# An antibody Fv against a DUF721 domain-containing protein

The target was a DUF721 domain-containing protein from Ignavibacteria.

Target sequence: MFKKFGDVFYSDPAFENIRKTIKNAEITEKFHEIFPGLEDHVTVTKFRNGALSLYVDNSVLKHELKTNDQLMINRINTWFKEEVVTEIKFVNKV

Starting Fv: VH: QVHLQQSGAELLRPGTSVKMSCKASGYTSSLDYIGWTKQRPGHGLEWIGDILPIIDKTNYNEKFKGKATLTADKSSSTAYMQFSSLTSEDSAIYYCARTESVLEYPGSMKYWGQGTSVTVSS VL: DIILTQDELSNPVTSGESVSISCRSSKSLLNPAGENLLNWFLQRPGQSPQLLIYLGSNRLSGVSDRFSGSGSGTDFTLEISRVKAEDVGVYYCQQAYQLRRTFGGGTKLEIK

Predicted structure:
């Protein structure tokens, strides 16, 4: 039942824009559930075409996250059980 | 491959303070939490709190707020816990542990120190 | 706080037997990714706690395959097959669902 509905919803080209909008909202909303230790210092500013943009208000933390960006990608994609994020960008402002 | 070395046993009088240390050696991540637990004789394990040193983020069990103070010195890879206003109820073994990276699996305590025995006598 | 309840074993266990240790949570420990944020530790006499099982059922590298974690949501079990003298100690479950960790009261394993 879920597979049939979910497969139609997520695979049908006619629903592609809706799928992208749902993924953007889910990632932004769930980011702090995925990384609860970061909630005070990291803000999701944008998610588009597999690129997740983050503002980090602490420069030491920002450098460590840049170094470990693949771990972040792996954790997010495990959470969603899907290759949702392909790269992480670090921006200078919210 | 991480080793956590805790400071030695303490014998203290009521009303005083104690500061104990937990030094990491071996391969460590700057993104690990360092947690502290209390174990009174004949009792189970009780989580006190943890610290993420890279940003000085602390989380405390409400029971220990105002009692415990967690700090860290990144340059020496050493975490500290200070207890104030000691009573006999503070007599326990105190363990430090490093948890999983904030980016991987939160909350496992994979590497443990040997414990610091604190005795508060009248 | 999430409260974890562990039952006592009623009797010492005979070497070579299997034993099951339970842990019940006041709140589901299952996250949206389908992970059960529940760990199992063994504390042998005079030693620090040792992680055995993470995420409900994953055995830490180097831990004997005689240890098996199972369960989901609120009810979890640690099974120890062919119990040996080295298994003596207190077993704790610990929830990692919240940043504020809590432990179960512990289950003492003794061998007669």
């Amino acid at each position: 039942m879920f597979k049939k509905f979910g497969d139609v919803f997520y695979s049908d080209p006619a629903f592609e824009n809706i799928r992208k909008t749902i993924k953007n909202a889910e990632i932004t909303e769930k980011f702090h559930e995925i990384f609860p230790g970061l909630e005070d210092h990291v803000t999701v500013t944008k998610f588009r075409n597999g690129a997740l943009s983050l503002y980090v208000d602490n420069s030491v933390l920002k450098h460590e996250l840049k170094t470990n960006d693949q771990l972040m990608i792996n954790r997010i994609n495990t959470w969603f059980k899907e290759e949702v994020v392909t790269e992480i960008k670090f921006v200078n402002k919210v | 491959q991480v080793h956590l070395q805790q400071s030695g046993a303490e014998l203290l009088r009521p009303g005083t303070s104690v500061k104990m240390s937990c030094k990491a050696s071996g391969y460590t991540s700057s993104l690990d939490y360092i947690g502290w637990t209390k174990q009174r004789p004949g009792h189970g394990l009780e989580w006190i709190g943890d610290i993420l040193p890279i940003i000085d983020k602390t989380n405390y069990n409400e029971k220990f707020k105002g009692k415990a103070t967690l700090t860290a010195d990144k340059s020496s890879s050493t975490a500290y816990m200070q207890f104030s206003s000691l009573t006999s109820e503070d007599s326990a073994i105190y363990y430090c542990a490093r948890t999983e990276s904030v980016l991987e699996y939160p909350g496992s305590m994979k590497y443990w120190g040997q414990g610091t025995s604190v005795t508060v006598s009248s | 706080d999430i409260i974890l309840t562990q039952d006592e074993l009623s009797n010492p266990v005979t070497s070579g037997e299997s034993v099951s240790i339970s842990c019940r949570s006041s709140k589901s420990l299952l996250n949206p990714a389908g992970e059960n944020l529940l760990n199992w530790f063994l504390q042998r006499p005079g030693q620090s706690p040792q992680l055995l099982i993470y995420l409900g059922s994953n055995r830490l590298s180097g831990v004997s395959d005689r240890f098996s974690g199972s369960g989901s949501g609120t009810d979890f079990t640690l099974e120890i097959s062919r119990v040996k003298a080295e298994d003596v100690g207190v077993y704790y479950c610990q929830q990692a669902y919240q940043l504020r960790r809590t432990f179960g009261g512990g289950t003492k394993l003794e061998i007669k």

The site combined a helical surface, including L61, E64, L65, N68, M72, R75 and W79, with a loop stretch from F35 to H41. Initially, VH covered the loop and the region around E64, while VL CDR-L1 met R75 and W79.

Numbering is sequential along each chain. Binder residues are marked VH or VL; unmarked residues are the target's. Each candidate was built on and compared with the incumbent, the best design so far. All structures and binding effects are model predictions, and experiments might disagree.

## VH V102M/E104R

This candidate's predicted affinity rose above the starting design's. In CDR-H3, VH M102 kept valine's contact with L38 but not G37, and VH R104, like the glutamate, only grazed L71 and R75. The contacts did not explain the gain. Both mutations were carried forward.

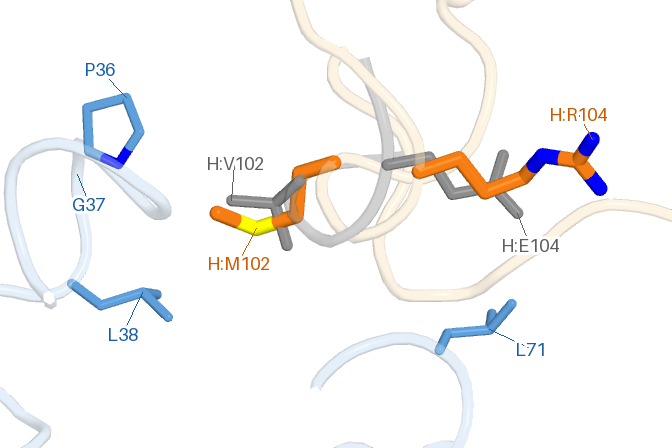
VH V102M/E104R near P36, G37, L38 and L71, with old side chains gray, new ones orange and target residues blue. Throughout, dashed lines are the polar contacts of just the one model drawn; the description keeps to bonds found in a majority of the models.

## VH I54E with VL P32G

Per the model, this pair sharply lowered affinity. VH I54 in CDR-H2 had rested against V60, L61 and E64; glutamate kept only V60, probably a poor fit beside a hydrophobic patch and another acid. VL G32 also gave up most of proline's contact with W79.

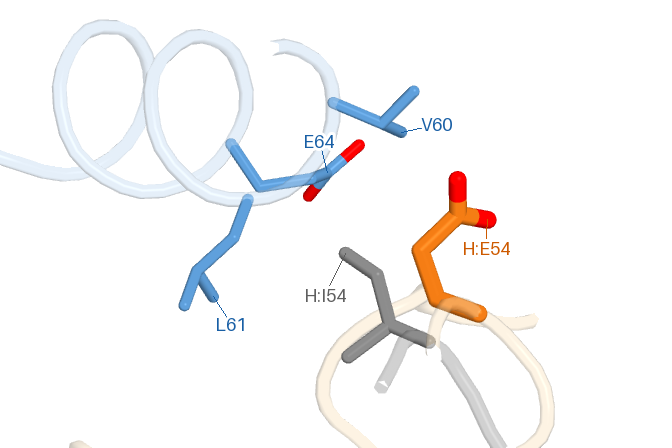
VH I54E with V60, L61 and E64.

## VH M102L with VL A33G

The predicted binding call was a loss. Leucine at VH 102 still met L38, but VL G33 merely brushed W79 and K81, where alanine had sat against W79. Losing that methyl group may have mattered, though the leucine could also have contributed.

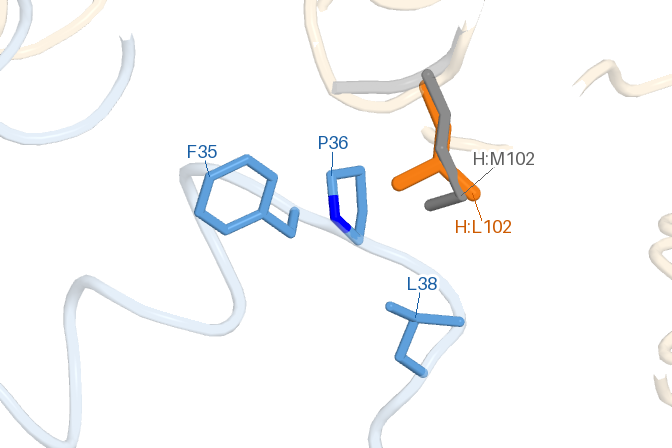
VH M102L with F35, P36 and L38.

## VH K57H with VL G34E

These mutations were predicted to be unfavorable for binding. VH H57 preserved lysine's contact with G37, and VL E34 turned a glancing approach to K81 into a salt bridge. Possible hidden costs were the loss of positive charge near D40 and of glycine's flexibility.

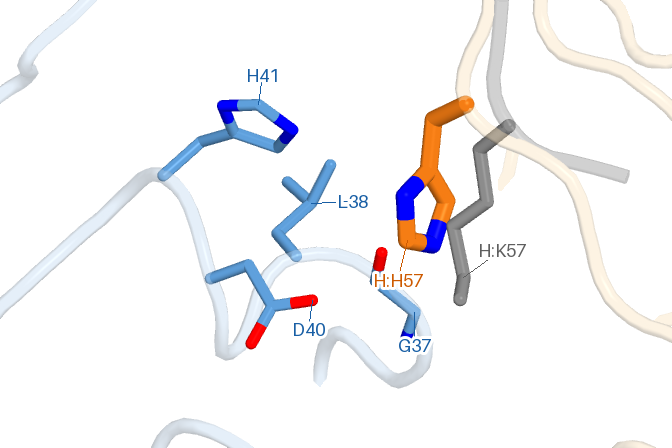
VH K57H with G37, L38, D40 and H41.

## VH I55T/P106D with VL A33Y/G34D

The computed binding verdict was much worse. VL Y33 extended from W79 to T78 and R75, hydrogen-bonding to the latter's backbone. VL D34 paired with K81, VH K57 with E39, and VH Y105 reached P36. However, VH T55 kept H41 but lost L61, and VH D106 lost proline's faint contact with R75. The peripheral gains apparently could not offset the costs.

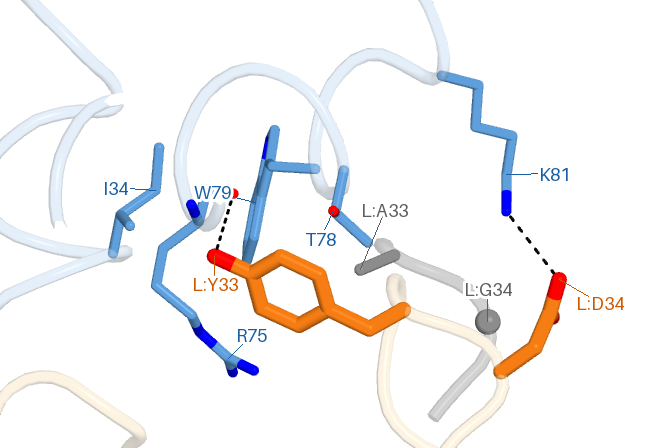
VL A33Y/G34D with R75, T78, W79 and K81.

## VH S30M/L31T/I54V/L103Y

This candidate fell far short of the incumbent in predicted binding. VH M30 reached V60 but lost serine's hydrogen bond to E64, although VH S29 supplied one. VH T31 stayed against E64, while the shorter VH V54 lost it. VH Y103 retained F35, N68, L71 and M72 but lost L65, suggesting that tyrosine fitted this largely nonpolar patch less well than leucine.

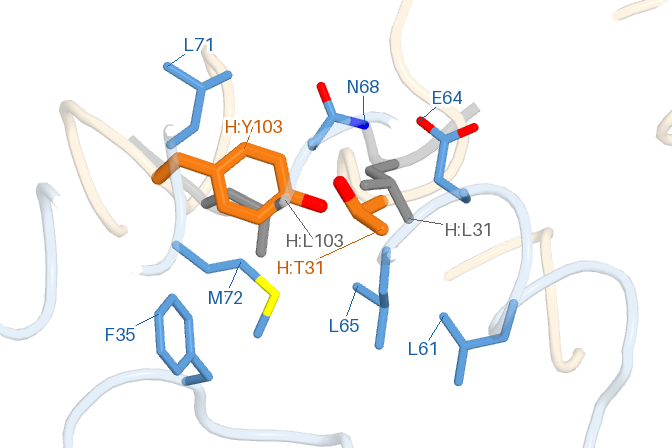
VH L103Y/L31T with F35, L61, E64, L65, N68 and M72.

## VH S30R/Y33T/R104W with VL A33H

Modelled affinity sank far below the incumbent's. VH R30 replaced the hydrogen bond to E64 with a salt bridge, VH W104 leaned on L71, and VL H33 added R75 to its W79 contact. Meanwhile, VH T33 lost a faint approach to P36 and G37, VH M102 lost L38, and VH L103 lost L71. The substitutions may have unseated CDR-H3.

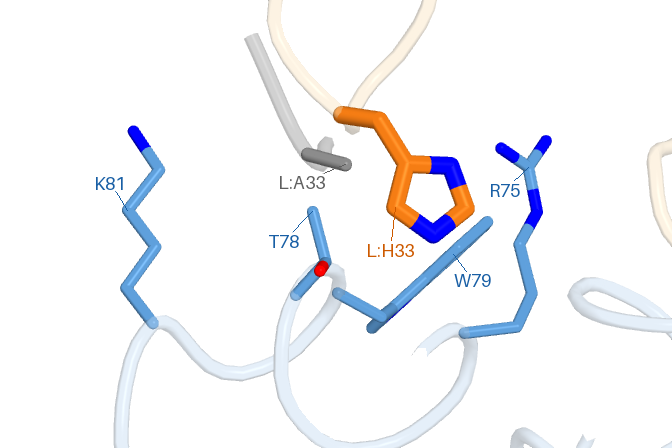
VL A33H with R75, T78, W79 and K81.

## VH R104G with VL G34M

The model indicated a large drop in affinity. VH G104 lost only a marginal L71 contact, while VL M34 settled against K81 and the VL A33 backbone hydrogen-bonded to it. The contacts left the drop unexplained; moving glycines into and out of loops may have changed their preferred shapes.

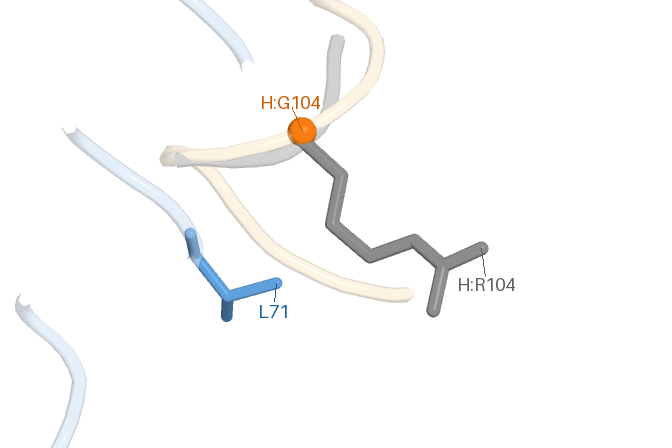
VH R104G with L71.

## VH L31Y with VL N31G

The computed call was a heavy loss. VH L31 had lain against E64 and VL N31 against W79. The candidate could not be placed reliably on the target, so its new contacts were unknown.

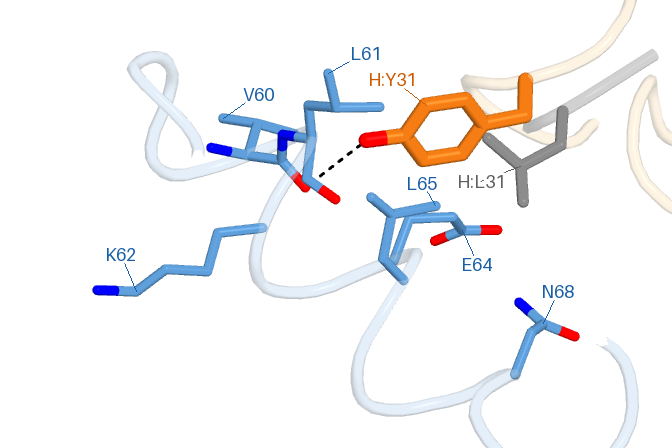
VH L31Y with L61, E64, L65 and N68.

## VH Y33R/R104F

This pair was about neutral for predicted binding, and the incumbent stayed. VH R33 remained as distant from P36 and G37 as the tyrosine had been. VH F104 made firmer contact with L71, suggesting that arginine was not essential there.

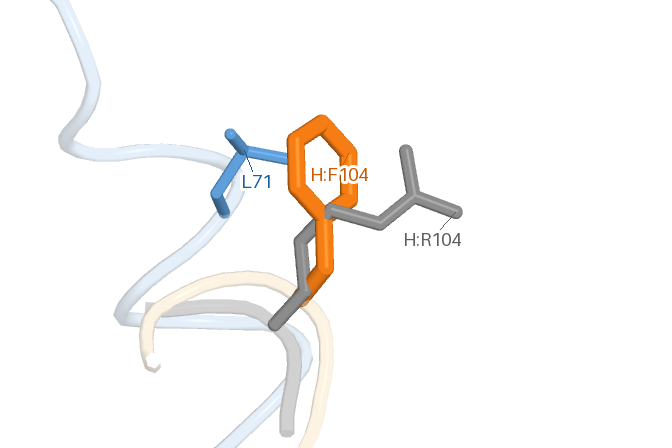
VH R104F with L71.

## VH L52M/Y105F

The modelled verdict was roughly steady binding. VH M52 closed in on L38, VH M102 gained F35 and P36, and VH F105, like the tyrosine, only skimmed R75. Extra nonpolar contact with the loop brought no clear benefit, and neither mutation was kept.

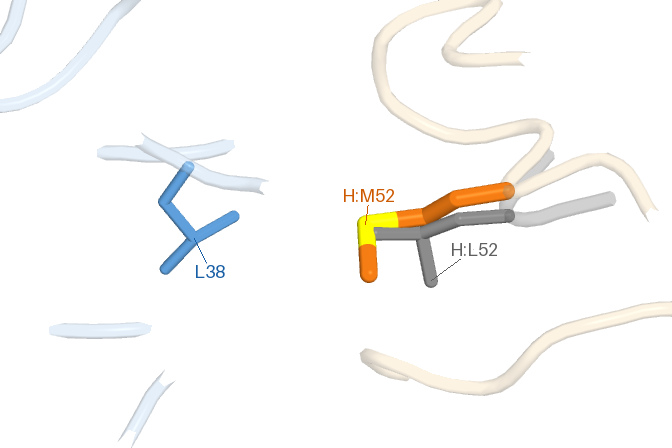
VH L52M with L38.

## VH L31F/I34V

This candidate outperformed the incumbent in predicted binding. In CDR-H1, leucine at VH 31 had met only E64, whereas phenylalanine also covered L61 and L65. VH M102 gained F35 and VH L103 lost L71. Neither residue at VH 34 held a target contact, so burying the helix's leucines under the ring was the likelier explanation, though it was not isolated. Both mutations were kept.

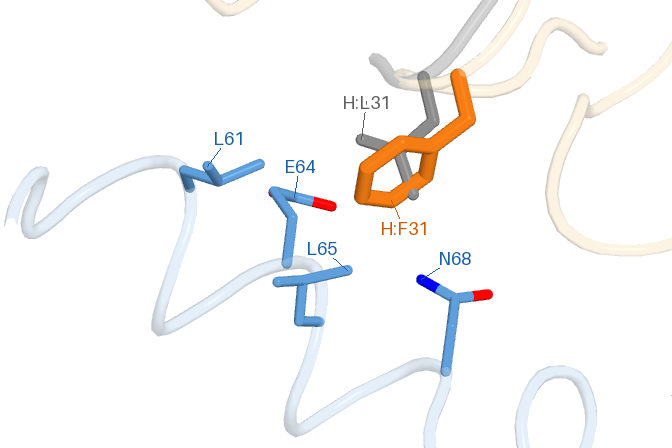
VH L31F with L61, E64, L65 and N68.

## VH Y33I with VL A96S/Q98G/R100P

Expected affinity rose above the incumbent's. VH I33 lost tyrosine's slight contact with P36 and G37, and the CDR-L3 positions had no stable target contact before or after. Any benefit was presumably indirect, perhaps through loop shape or VH–VL pairing. All four mutations were carried forward.

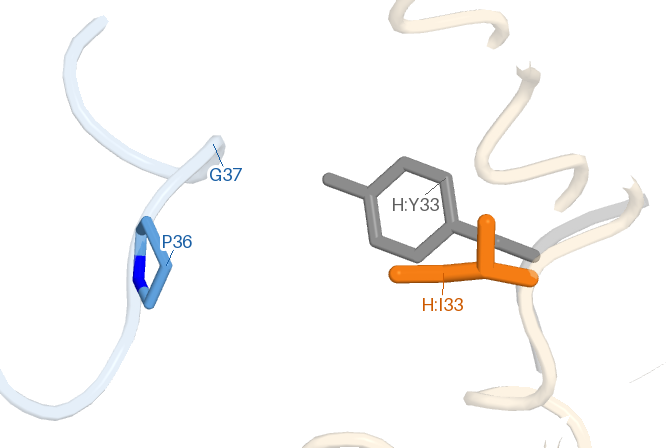
VH Y33I with P36 and G37.

## VL A33P/G34F

According to the model, this pair lowered affinity. VL P33 kept alanine's W79 contact, and VL F34 met W79 where glycine had grazed K81. VH R104 gained L71, but VL P32 lost W79, suggesting that the new residues rearranged CDR-L1.

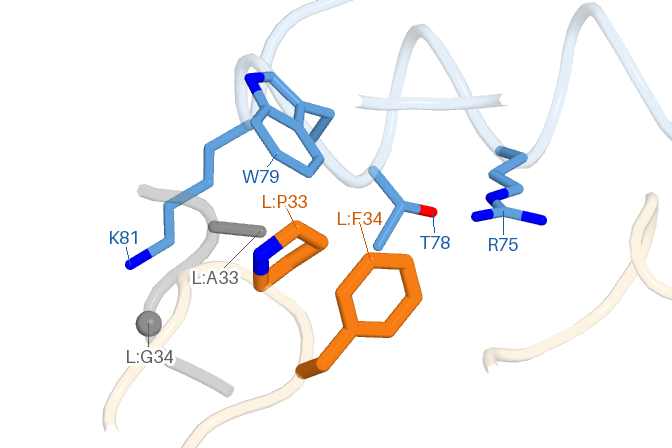
VL A33P/G34F with R75, T78, W79 and K81.

## VH S30L/F31Y/L103F with VL E35D

The predicted call was a large loss, with no trustworthy binding arrangement. The mutations altered the hydrogen bond to E64, the ring over L61 and L65, the leucine against F35 and M72, and the salt bridge to R75. None could be blamed individually.

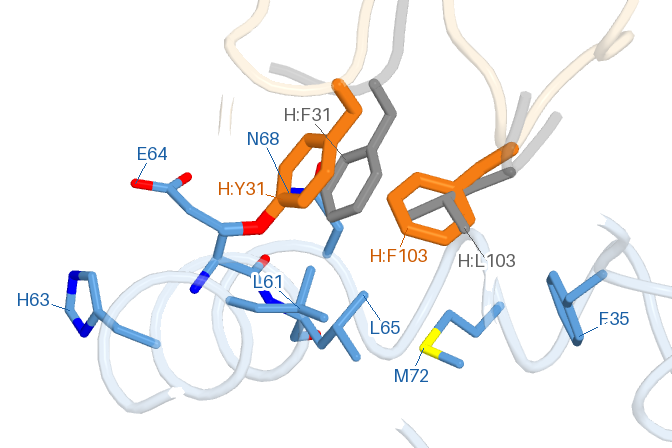
VH L103F/F31Y with F35, L61, E64, L65, N68 and M72.

## VH S30T with VL N31V

This pair was strongly unfavorable for predicted binding, and its placement was too uncertain to assign contacts. VH S30 had hydrogen-bonded to E64, while VL N31 lay loosely beside R75 and W79. Threonine kept the hydroxyl, but both replacements added β-branching, which these loops may not have accommodated.

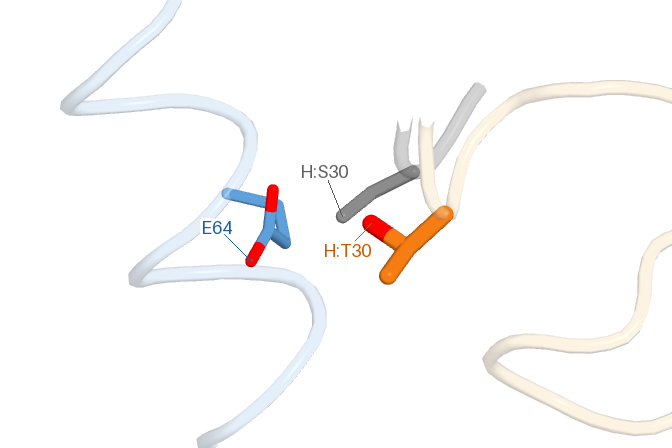
VH S30T with E64.

## The resulting design

The best design carried VH L31F/Y33I/I34V/V102M/E104R and VL A96S/Q98G/R100P. Its predicted binding was far better than the starting design's, with a confidently modelled interface.

Final Fv: VH: QVHLQQSGAELLRPGTSVKMSCKASGYTSSFDIVGWTKQRPGHGLEWIGDILPIIDKTNYNEKFKGKATLTADKSSSTAYMQFSSLTSEDSAIYYCARTESMLRYPGSMKYWGQGTSVTVSS VL: DIILTQDELSNPVTSGESVSISCRSSKSLLNPAGENLLNWFLQRPGQSPQLLIYLGSNRLSGVSDRFSGSGSGTDFTLEISRVKAEDVGVYYCQQSYGLPRTFGGGTKLEIK

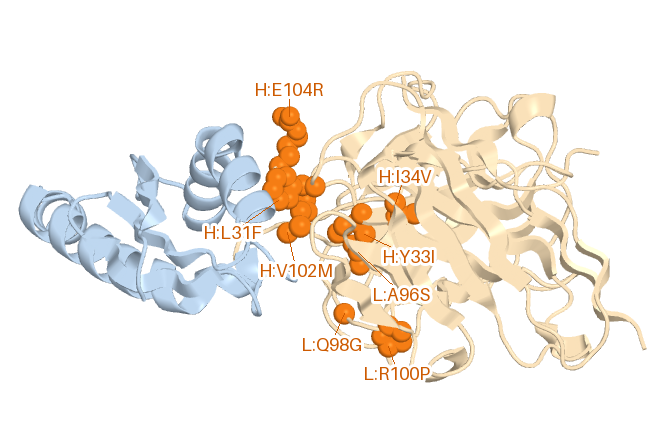
The final complex, with the target pale blue, the binder pale orange and side chains differing from the start as orange spheres.

## What the target wants

The predictions favored nonpolar coverage of the helical surface: phenylalanine at VH 31 over L61, E64, L65 and N68, isoleucines at VH 54 and 55 around L61, and leucine at VH 103 against F35, L65, N68 and M72. Methionine at VH 102 covered F35 and L38, and the compact VL P32 and A33 met W79. The polar anchors were VH S30, hydrogen-bonded to E64, and VL E35, salt-bridged to R75.

Because mutations came in groups, the warnings are inferences. The predictions argued against tyrosine at VH 31, aromatics at VH 103, polar or shorter residues at VH 54 and 55, and replacing VH S30 or anything in VL 31–34. Every candidate that replaced VL G34 fared worse, even with a salt bridge to K81. VH 33 and 104 tolerated some variation, but new contacts at the rim were not by themselves a sign of better predicted binding.